The target is a MerR family DNA-binding transcriptional regulator from Actinoplanes.

Target sequence: MREGFPAGPAEGLFPISVVTELTGIGAHTLRGYERAGLLCPARTEGGVRRYSGDDLTTVRRVAALSGEGINLSGIRRILALEAELAALRAEIDALRAAQHAGSRKRR

Starting nanobody, numbered sequentially along the chain: QVQLQESGGGLVQAGGSLRLSCAASGSISDDYLVGWYRQAPGKQREFVAISIGEATYYAGSVKGRFTISRDNAKNTVYLQMNSLEPEDTAVYYCNVHDRFNQYWGQGTQVTVSA

The predicted pose of the binder on its target:
Amino acid sequence: MREGFPAGPAEGLFPISVVTELTGIGAHTLRGYERAGLLCPARTEGGVRRYSGDDLTTVRRVAALSGEGINLSGIRRILALEAELAALRAEIDALRAAQHAGSRKRR
Amino acid sequence: QVQLQESGGGLVQAGGSLRLSCAASGSISDDYLVGWYRQAPGKQREFVAISIGEATYYAGSVKGRFTISRDNAKNTVYLQMNSLEPEDTAVYYCNVHDRFNQYWGQGTQVTVSA
Repeated sequence: MREGFPAGPAEGLFPISVVTELTGIGAHTLRGYERAGLLCPARTEGGVRRYSGDDLTTVRRVAALSGEGINLSGIRRILALEAELAALRAEIDALRAAQHAGSRKRR
Repeated sequence: QVQLQESGGGLVQAGGSLRLSCAASGSISDDYLVGWYRQAPGKQREFVAISIGEATYYAGSVKGRFTISRDNAKNTVYLQMNSLEPEDTAVYYCNVHDRFNQYWGQGTQVTVSA
């Protein structure tokens, strides 16, 4: 049996209409974000876009930065830096957890 | 890293109400997507409700009966469930997205008797 879910709201993947309703961002603008490399939504077997919860939060972040007057190229750089920071923080947390696990295994 | 713990489940008669709570170990921002999913025995997990900022979206089967809310000062997400039906019987899971990671709780059982 496959580990993944079929695409759809029941699986935490949402059609563009839900994204536009939740974010207020129109379909044309969302496609612009995708063309700019800011989003990579999943596709159903029929090729229909589906957006994850992470995609929805990204859309809101992009829109907020755009509202501050930052162009899409600048936004892409900001998002990339934010992702690197999050990854480094996760790595630090993992190293700290491994240190605690090692300490508990000692006498 | 954010850990989520659901509470407030239990046994209730049809027509009754329950309020589920989901306590987060870290800060929850208005920019995070918060949500509730449920899984009945032998069925796939299904979407119940989500919220981001002030916007909400509900599965059709619960719209008008369930209300998702959050209190960011308490790092807690809620699901108010009214007019419960036996079909609402399931394990309910809290879910949070912060753009980089997805977090799930362990689940809380809701059982609605006829």

None of these binders has been made or assayed, and all structures and effects on binding are predictions.

## Variant 1

The starting nanobody is the initial reference. This variant has phenylalanine in place of Ala55 (CDR2), threonine in place of Asp98 and tryptophan in place of Phe100 (both CDR3). Ala55 rests against target Leu22, Asp98 grazes target Thr57, and Phe100 lies on the target's helical residues Glu82, Ala83 and Ala86.

Predicted binding is much weaker, with no reliable placement of the nanobody. The larger side chains at 55 and 100 may crowd their sites, but the changes cannot be separated.

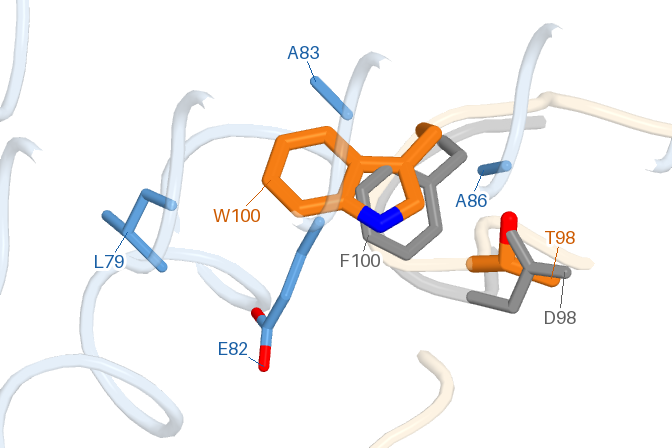
Trp100 and Thr98 with target Glu82, Ala83 and Ala86; old side chains are gray, new ones orange and target residues blue. These views use one predicted model apiece and draw its polar contacts as dashes; the text counts only contacts that most of the models share.

## Variant 2

CDR3 receives asparagine in place of Asp98, which only brushes target Thr57, and glutamate in place of Gln102, which has no persistent partner.

Predicted affinity is essentially unchanged, and the reference stands. Asn98 skims target Asp54 and Thr57, Glu102 remains unpaired, and binder Leu33 picks up target Leu56. Both changed residues are peripheral in this pose, which probably explains the tolerance.

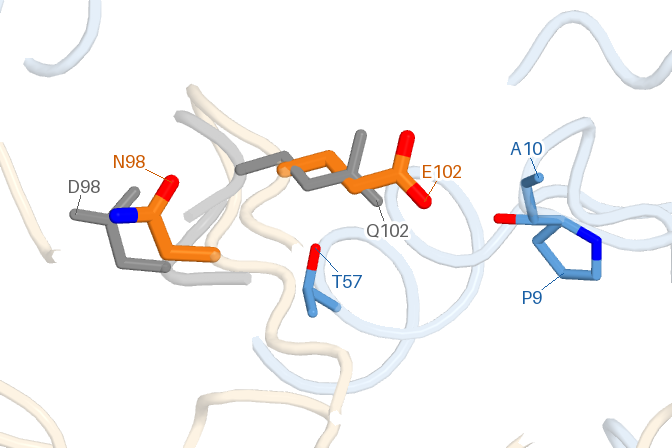
Glu102 and Asn98 with target Pro9, Ala10 and Thr57.

## Variant 3

The changes are alanine in place of Gly53 (CDR2), which lightly touches target Arg60, and leucine in place of Arg99 (CDR3). Arg99 lies along target Thr57 and Arg61 and forms a salt bridge with Glu82, despite the nearby positive charge of Arg61.

The variant is predicted to bind worse and is dropped. Ala53 still grazes Arg60, while Leu99 keeps the packing but cannot pair with Glu82. The salt bridge may be worth more than relief from like-charge repulsion, although Ala53 could also contribute.

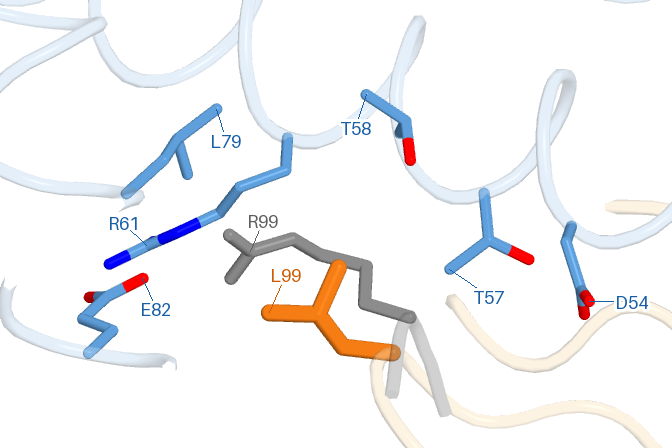
Leu99 with target Thr57, Arg61 and Glu82.

## Variant 4

This variant carries asparagine in place of His97 and lysine in place of Arg99, both in CDR3. His97 packs against target Gly53 and Asp54 and hydrogen-bonds to the side chain and backbone of Asp54; Arg99 pairs with target Glu82.

The modelled interface deteriorates sharply. Asn97 bonds instead to target Thr57 and the Gly53 backbone, and Lys99 makes only glancing contacts. Binder Asp31 loses its salt bridge to target Arg60, and Ile52 leaves Thr57. New packing by binder Leu33, Tyr37 and Arg45 does not compensate, suggesting that positive charge alone cannot replace arginine's reach and bonding geometry.

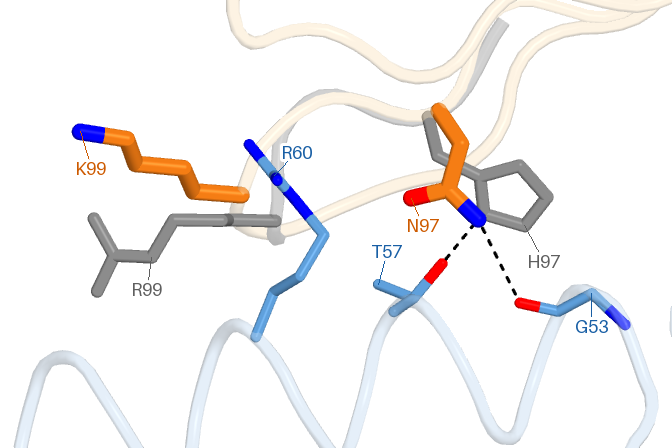
Lys99 and Asn97 with target Gly53, Thr57 and Arg60, the old binder superposed on the new pose.

## Variant 5

CDR1 takes asparagine in place of Asp30 and arginine in place of Leu33, alongside lysine in place of Arg99. Asp30 brushes target Arg60, Leu33 covers target Gly53, and Arg99 reaches target Glu82.

Predicted affinity is far lower, and no dependable pose emerges. Arg33 brings a long, charged group to a spot that a hydrophobic residue covered, a plausible cost on top of losing Arg99.

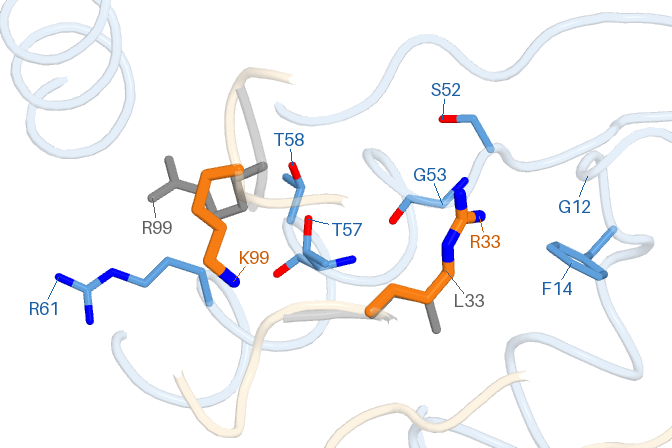
Lys99 and Arg33 with target Phe14, Gly53, Thr57 and Arg61, the variant superposed on the earlier pose.

## Variant 6

Here there is arginine in place of Asp30, glycine in place of Asp31 and tyrosine in place of Arg99. Asp30 borders target Arg60, Asp31 forms a salt bridge with it, and Arg99 forms another with target Glu82.

This nanobody is predicted to bind much worse, and its position is uncertain. Neither salt bridge can form, and Arg30 would set a positive charge near Arg60, so poor charge matching is a likely cause.

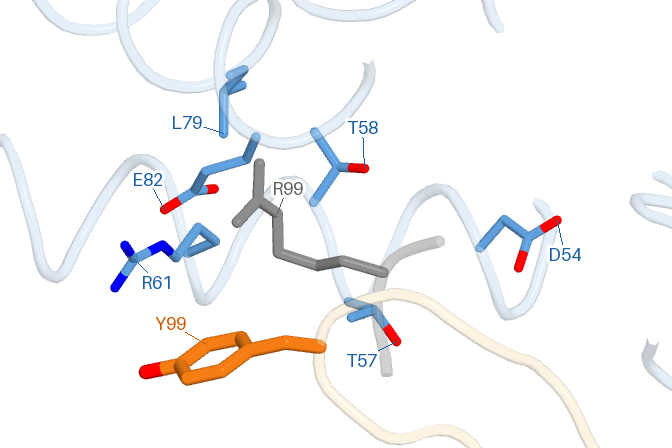
Tyr99 with target Thr57, Arg61 and Glu82.

## Variant 7

CDR2 has threonine in place of Ile50, glutamate in place of Ile52 and asparagine in place of Ala55. Ile50 contacts target Phe14 and Leu22, Ile52 contacts Thr57 and Arg60, and Ala55 also meets Leu22.

Predicted binding is far weaker, without a trustworthy pose. All the replacements are polar, and they probably pay to shed water while covering the hydrophobic Phe14 and Leu22 patch poorly.

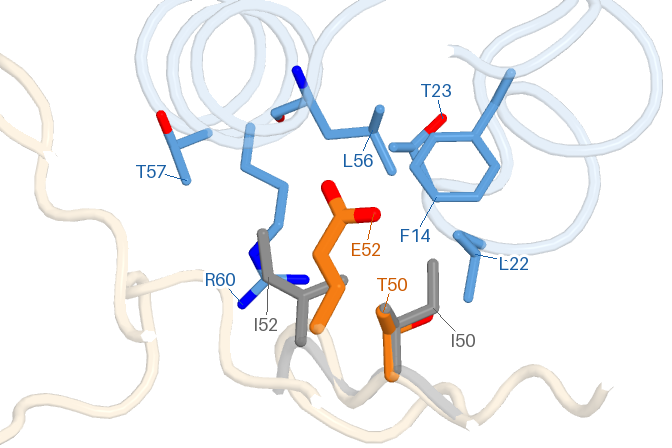
Glu52 and Thr50 with target Phe14, Leu22, Thr57 and Arg60, the variant superposed on the earlier pose.

## Variant 8

Phenylalanine in place of Tyr32 (CDR1) accompanies serine in place of Arg99. Tyr32 has no lasting target contact, whereas Arg99 engages target Thr57, Arg61 and Glu82.

The result is a much lower predicted affinity. Phe32 also lacks a partner, Ser99 merely grazes Thr57, and binder Ile52 loses its packing on that residue. Serine is too short to reach Glu82, making it the likelier cause.

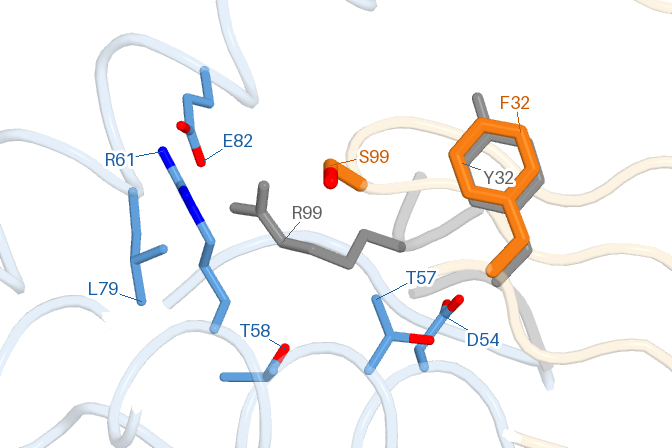
Ser99 and Phe32 with target Thr57, Arg61 and Glu82.

## Variant 9

CDR3 carries glutamine in place of Arg99 and proline in place of Phe100. Both original residues engage target Glu82, with Arg99 also touching Thr57 and Arg61, and Phe100 covering Ala83 and Ala86.

The modelled interface deteriorates greatly. Gln99 retains only Thr57, Pro100 makes no stable contact, and binder Ile52 again leaves Thr57. The loop appears to lose its hold on the helix bearing Glu82, and proline may also distort it.

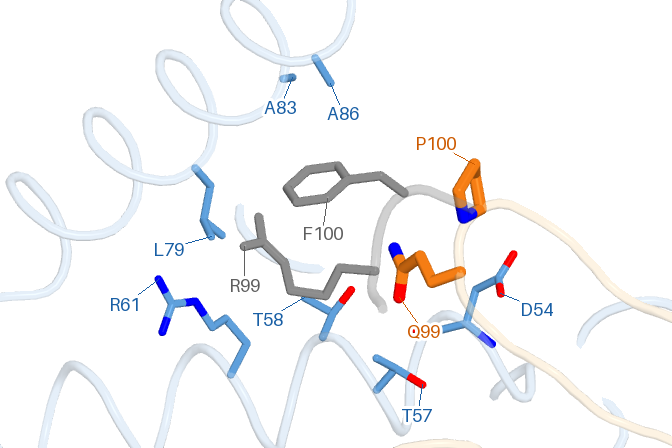
Gln99 and Pro100 with target Thr57, Arg61, Ala83 and Ala86.

## Variant 10

The changes are histidine in place of Tyr57 (CDR2), which lies against target Val18 and Leu22, and lysine in place of Arg99, the partner of target Glu82.

Predicted binding is much weaker. The nanobody shifts, with His57 on target Phe14 and Val18 and Lys99 just brushing Thr57. Binder Arg45 and Trp104 gain target Phe5, but the Asp31 salt bridge to target Arg60 and the Phe100 contact with Ala83 disappear. As in variant 4, lysine fails to engage Glu82, which may let the pose slip.

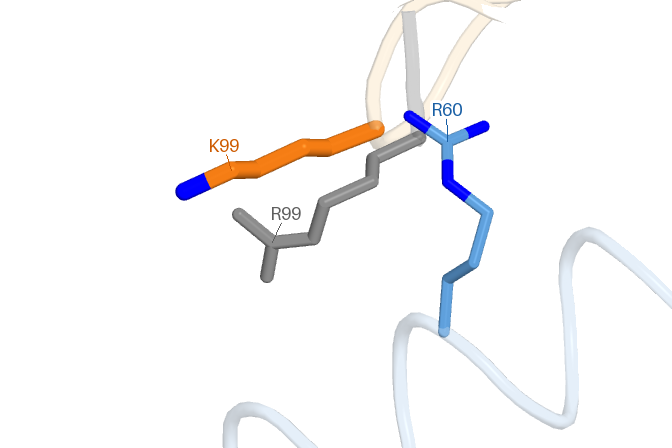
Lys99 with target Arg60, the old binder superposed on the new pose.

## Variant 11

This variant has asparagine in place of Asp31, isoleucine in place of Leu33 and valine in place of Ala55. The original residues contact target Arg60, Gly53 and Leu22, respectively.

Although the changes look conservative, the nanobody is predicted to bind far worse and has no well-defined pose. Asn31 lacks the charge for a salt bridge, and the β-branched residues may fit poorly; their separate effects are unknown.

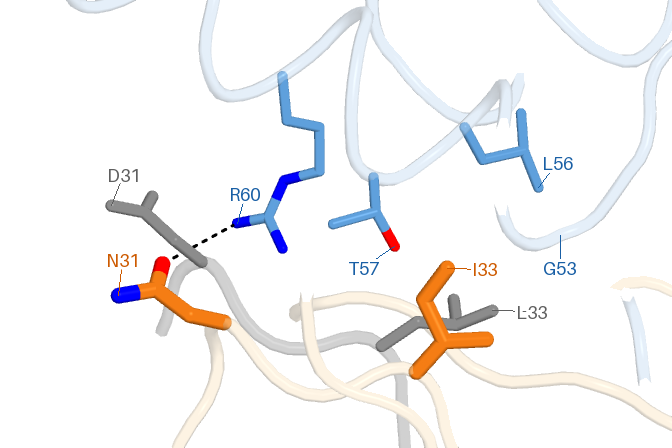
Ile33 and Asn31 with target Gly53, Leu56 and Arg60.

## Variant 12

Leucine in place of Ile52 is combined with histidine in place of Tyr57 and arginine in place of His97. Ile52 touches target Thr57 and Arg60, Tyr57 covers Val18 and Leu22, and His97 packs on Gly53 and hydrogen-bonds to Asp54.

Predicted affinity is higher, and this variant becomes the reference. Leu52 sits against target Leu56 and Arg60, and binder Leu33 also reaches Leu56. His57 keeps the tyrosine's packing and adds a hydrogen bond to target Glu21, while Arg97 forms a salt bridge with Asp54.

Better pairing with these acidic residues and fuller coverage of Leu56 could both help, and no single change can be credited. The presence of His57 here suggests that Lys99 was the main liability in variant 10.

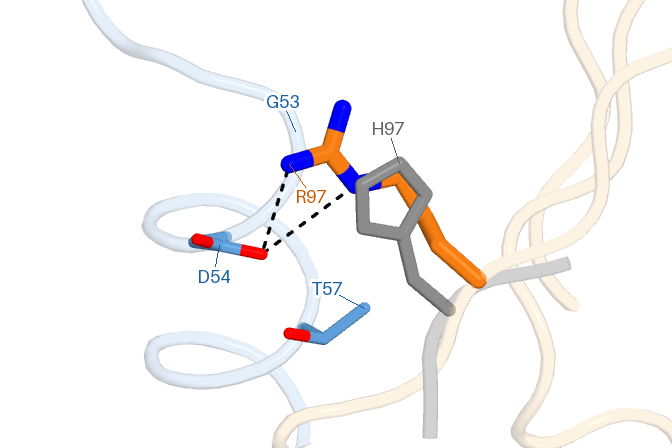
Arg97 with target Gly53, Asp54 and Thr57.

## Variant 13

The new reference receives aspartate in place of Tyr32 and glutamate in place of Gln102. Tyr32 still lacks a steady partner, but Gln102 now brushes target Arg2 and Glu11.

The modelled interface improves, and both changes are carried forward. Glu102 packs against target Arg2 and forms a salt bridge with it. Binder Asp31 and Arg97 add packing on their partners, Arg60 and Asp54.

Glu102 found no partner in variant 2, so its value probably depends on the surrounding design. Asp32 makes no lasting contact, although an indirect contribution remains possible.

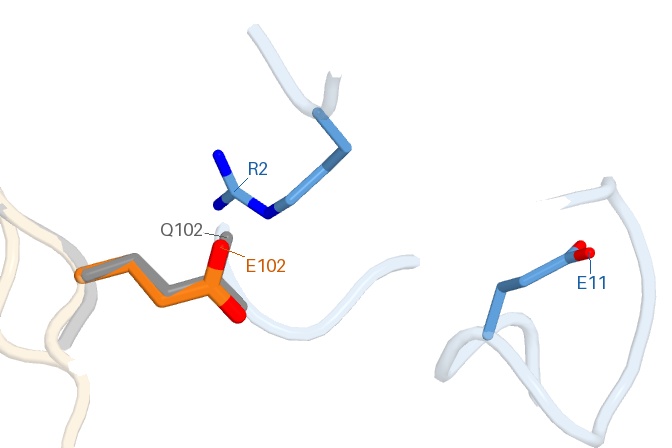
Glu102 with target Arg2 and Glu11.

## Variant 14

The changes are glutamate in place of Asp30, isoleucine in place of Leu52 and serine in place of Gly53. Asp30 now has a backbone hydrogen bond with target Arg60, Leu52 contacts Leu56 and Arg60, and binder Gly53 skims Arg60.

Predicted binding is weaker, so the reference is kept. Glu30 and Ser53 only graze Arg60, Ile52 trades target Leu56 for Leu22, and binder Asp31 loses its packing on Arg60. A looser fit around that arginine and Leu56 is a reasonable explanation.

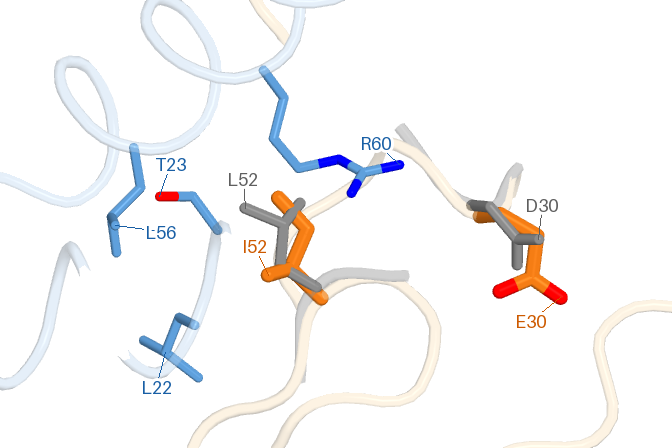
Ile52 and Glu30 with target Leu22, Leu56 and Arg60.

## Variant 15

This variant carries lysine in place of Ile50 and glutamine in place of Arg97. Ile50 spans target Phe14 and Leu22. Arg97 packs on target Gly53 and pairs with Asp54, though it lies near the like-charged Arg2.

Predicted affinity is much lower. Lys50 keeps only Phe14, Gln97 offers Asp54 a neutral hydrogen bond, and binder Leu52 leaves target Leu56. Placing a charge on the hydrophobic patch and giving up a salt bridge are both plausible costs.

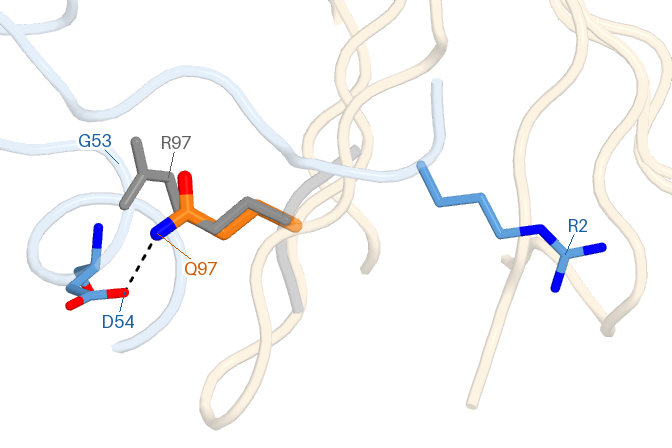
Gln97 with target Arg2, Gly53 and Asp54.

## Variant 16

Tyrosine in place of Gly53 and methionine in place of Ala55 accompany aspartate in place of Arg99. Binder Gly53 borders target Arg60, Ala55 meets Leu22, and Arg99 pairs with Glu82.

The variant is predicted to bind far worse, and no credible pose is found. Asp99 could repel Glu82 despite the neighbouring target Arg61, while the bulkier CDR2 residues may crowd the interface.

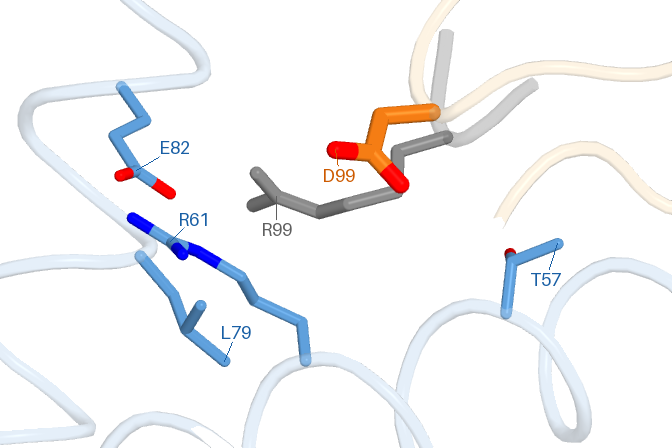
Asp99 with target Thr57, Arg61 and Glu82, the variant superposed on the earlier pose.

## Variant 17

Here there is methionine in place of Leu33, which covers target Gly53 and Leu56, and proline in place of binder Gly53, which brushes target Arg60.

The modelled interface deteriorates markedly, although both new residues keep their predecessors' contacts. Binder Leu52 moves from target Leu56 to Leu22, and His57 gains Phe14. The backbone hydrogen bond with Arg60 passes from binder Asp30 to Asp31, which loses its packing there. Proline may strain CDR2, but the contacts do not fully explain so large a loss.

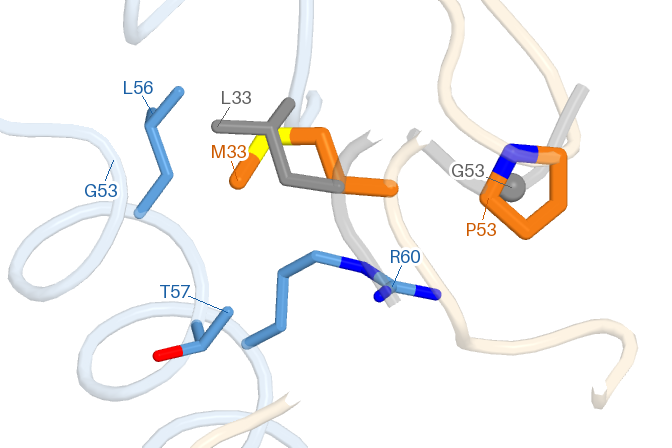
Met33 and Pro53 with target Gly53, Leu56 and Arg60.

## Final design

The best design is variant 13, which differs from the start by Asp32, Leu52, His57, Arg97 and Glu102. Its predicted binding is much stronger than the starting nanobody's, and its interface is modelled with confidence.

Final sequence: QVQLQESGGGLVQAGGSLRLSCAASGSISDDDLVGWYRQAPGKQREFVAISLGEATHYAGSVKGRFTISRDNAKNTVYLQMNSLEPEDTAVYYCNVRDRFNEYWGQGTQVTVSA

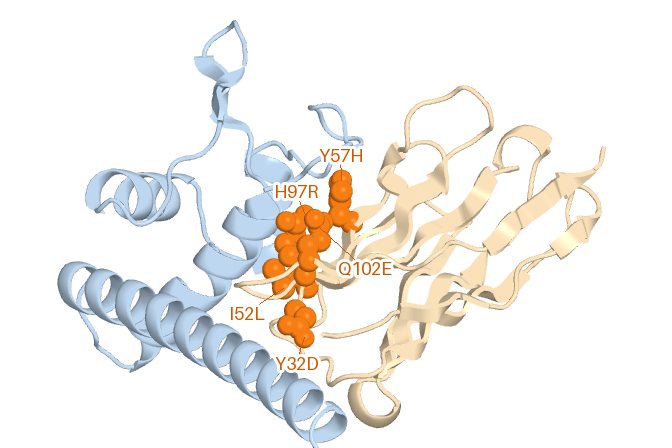
The final complex, with the target pale blue, the binder pale orange and side chains that differ from the start as orange spheres.

## What the predictions favor

The predictions favor matched charges around a hydrophobic centre. Binder Arg99 pairs with target Glu82, Arg97 with Asp54, Asp31 with Arg60 and Glu102 with Arg2. The evidence is most consistent for Arg99: every variant replacing it, even with lysine, has weaker predicted binding, though always alongside other changes.

Binder Phe47, Ile50 and a small Ala55 cover the target's Phe14 and Leu22 patch, while leucines at 33 and 52 meet Leu56. His57 combines packing on target Val18 and Leu22 with a hydrogen bond to Glu21. Phe100 supplies a flat ring against target Ala83 and Ala86, and framework Arg45 and Trp104 rest on target Phe5.

With the caveat that no change is tested alone, the predictions argue against removing the salt bridges, putting polar residues at 33 or 50, enlarging Ala55 or replacing binder Gly53.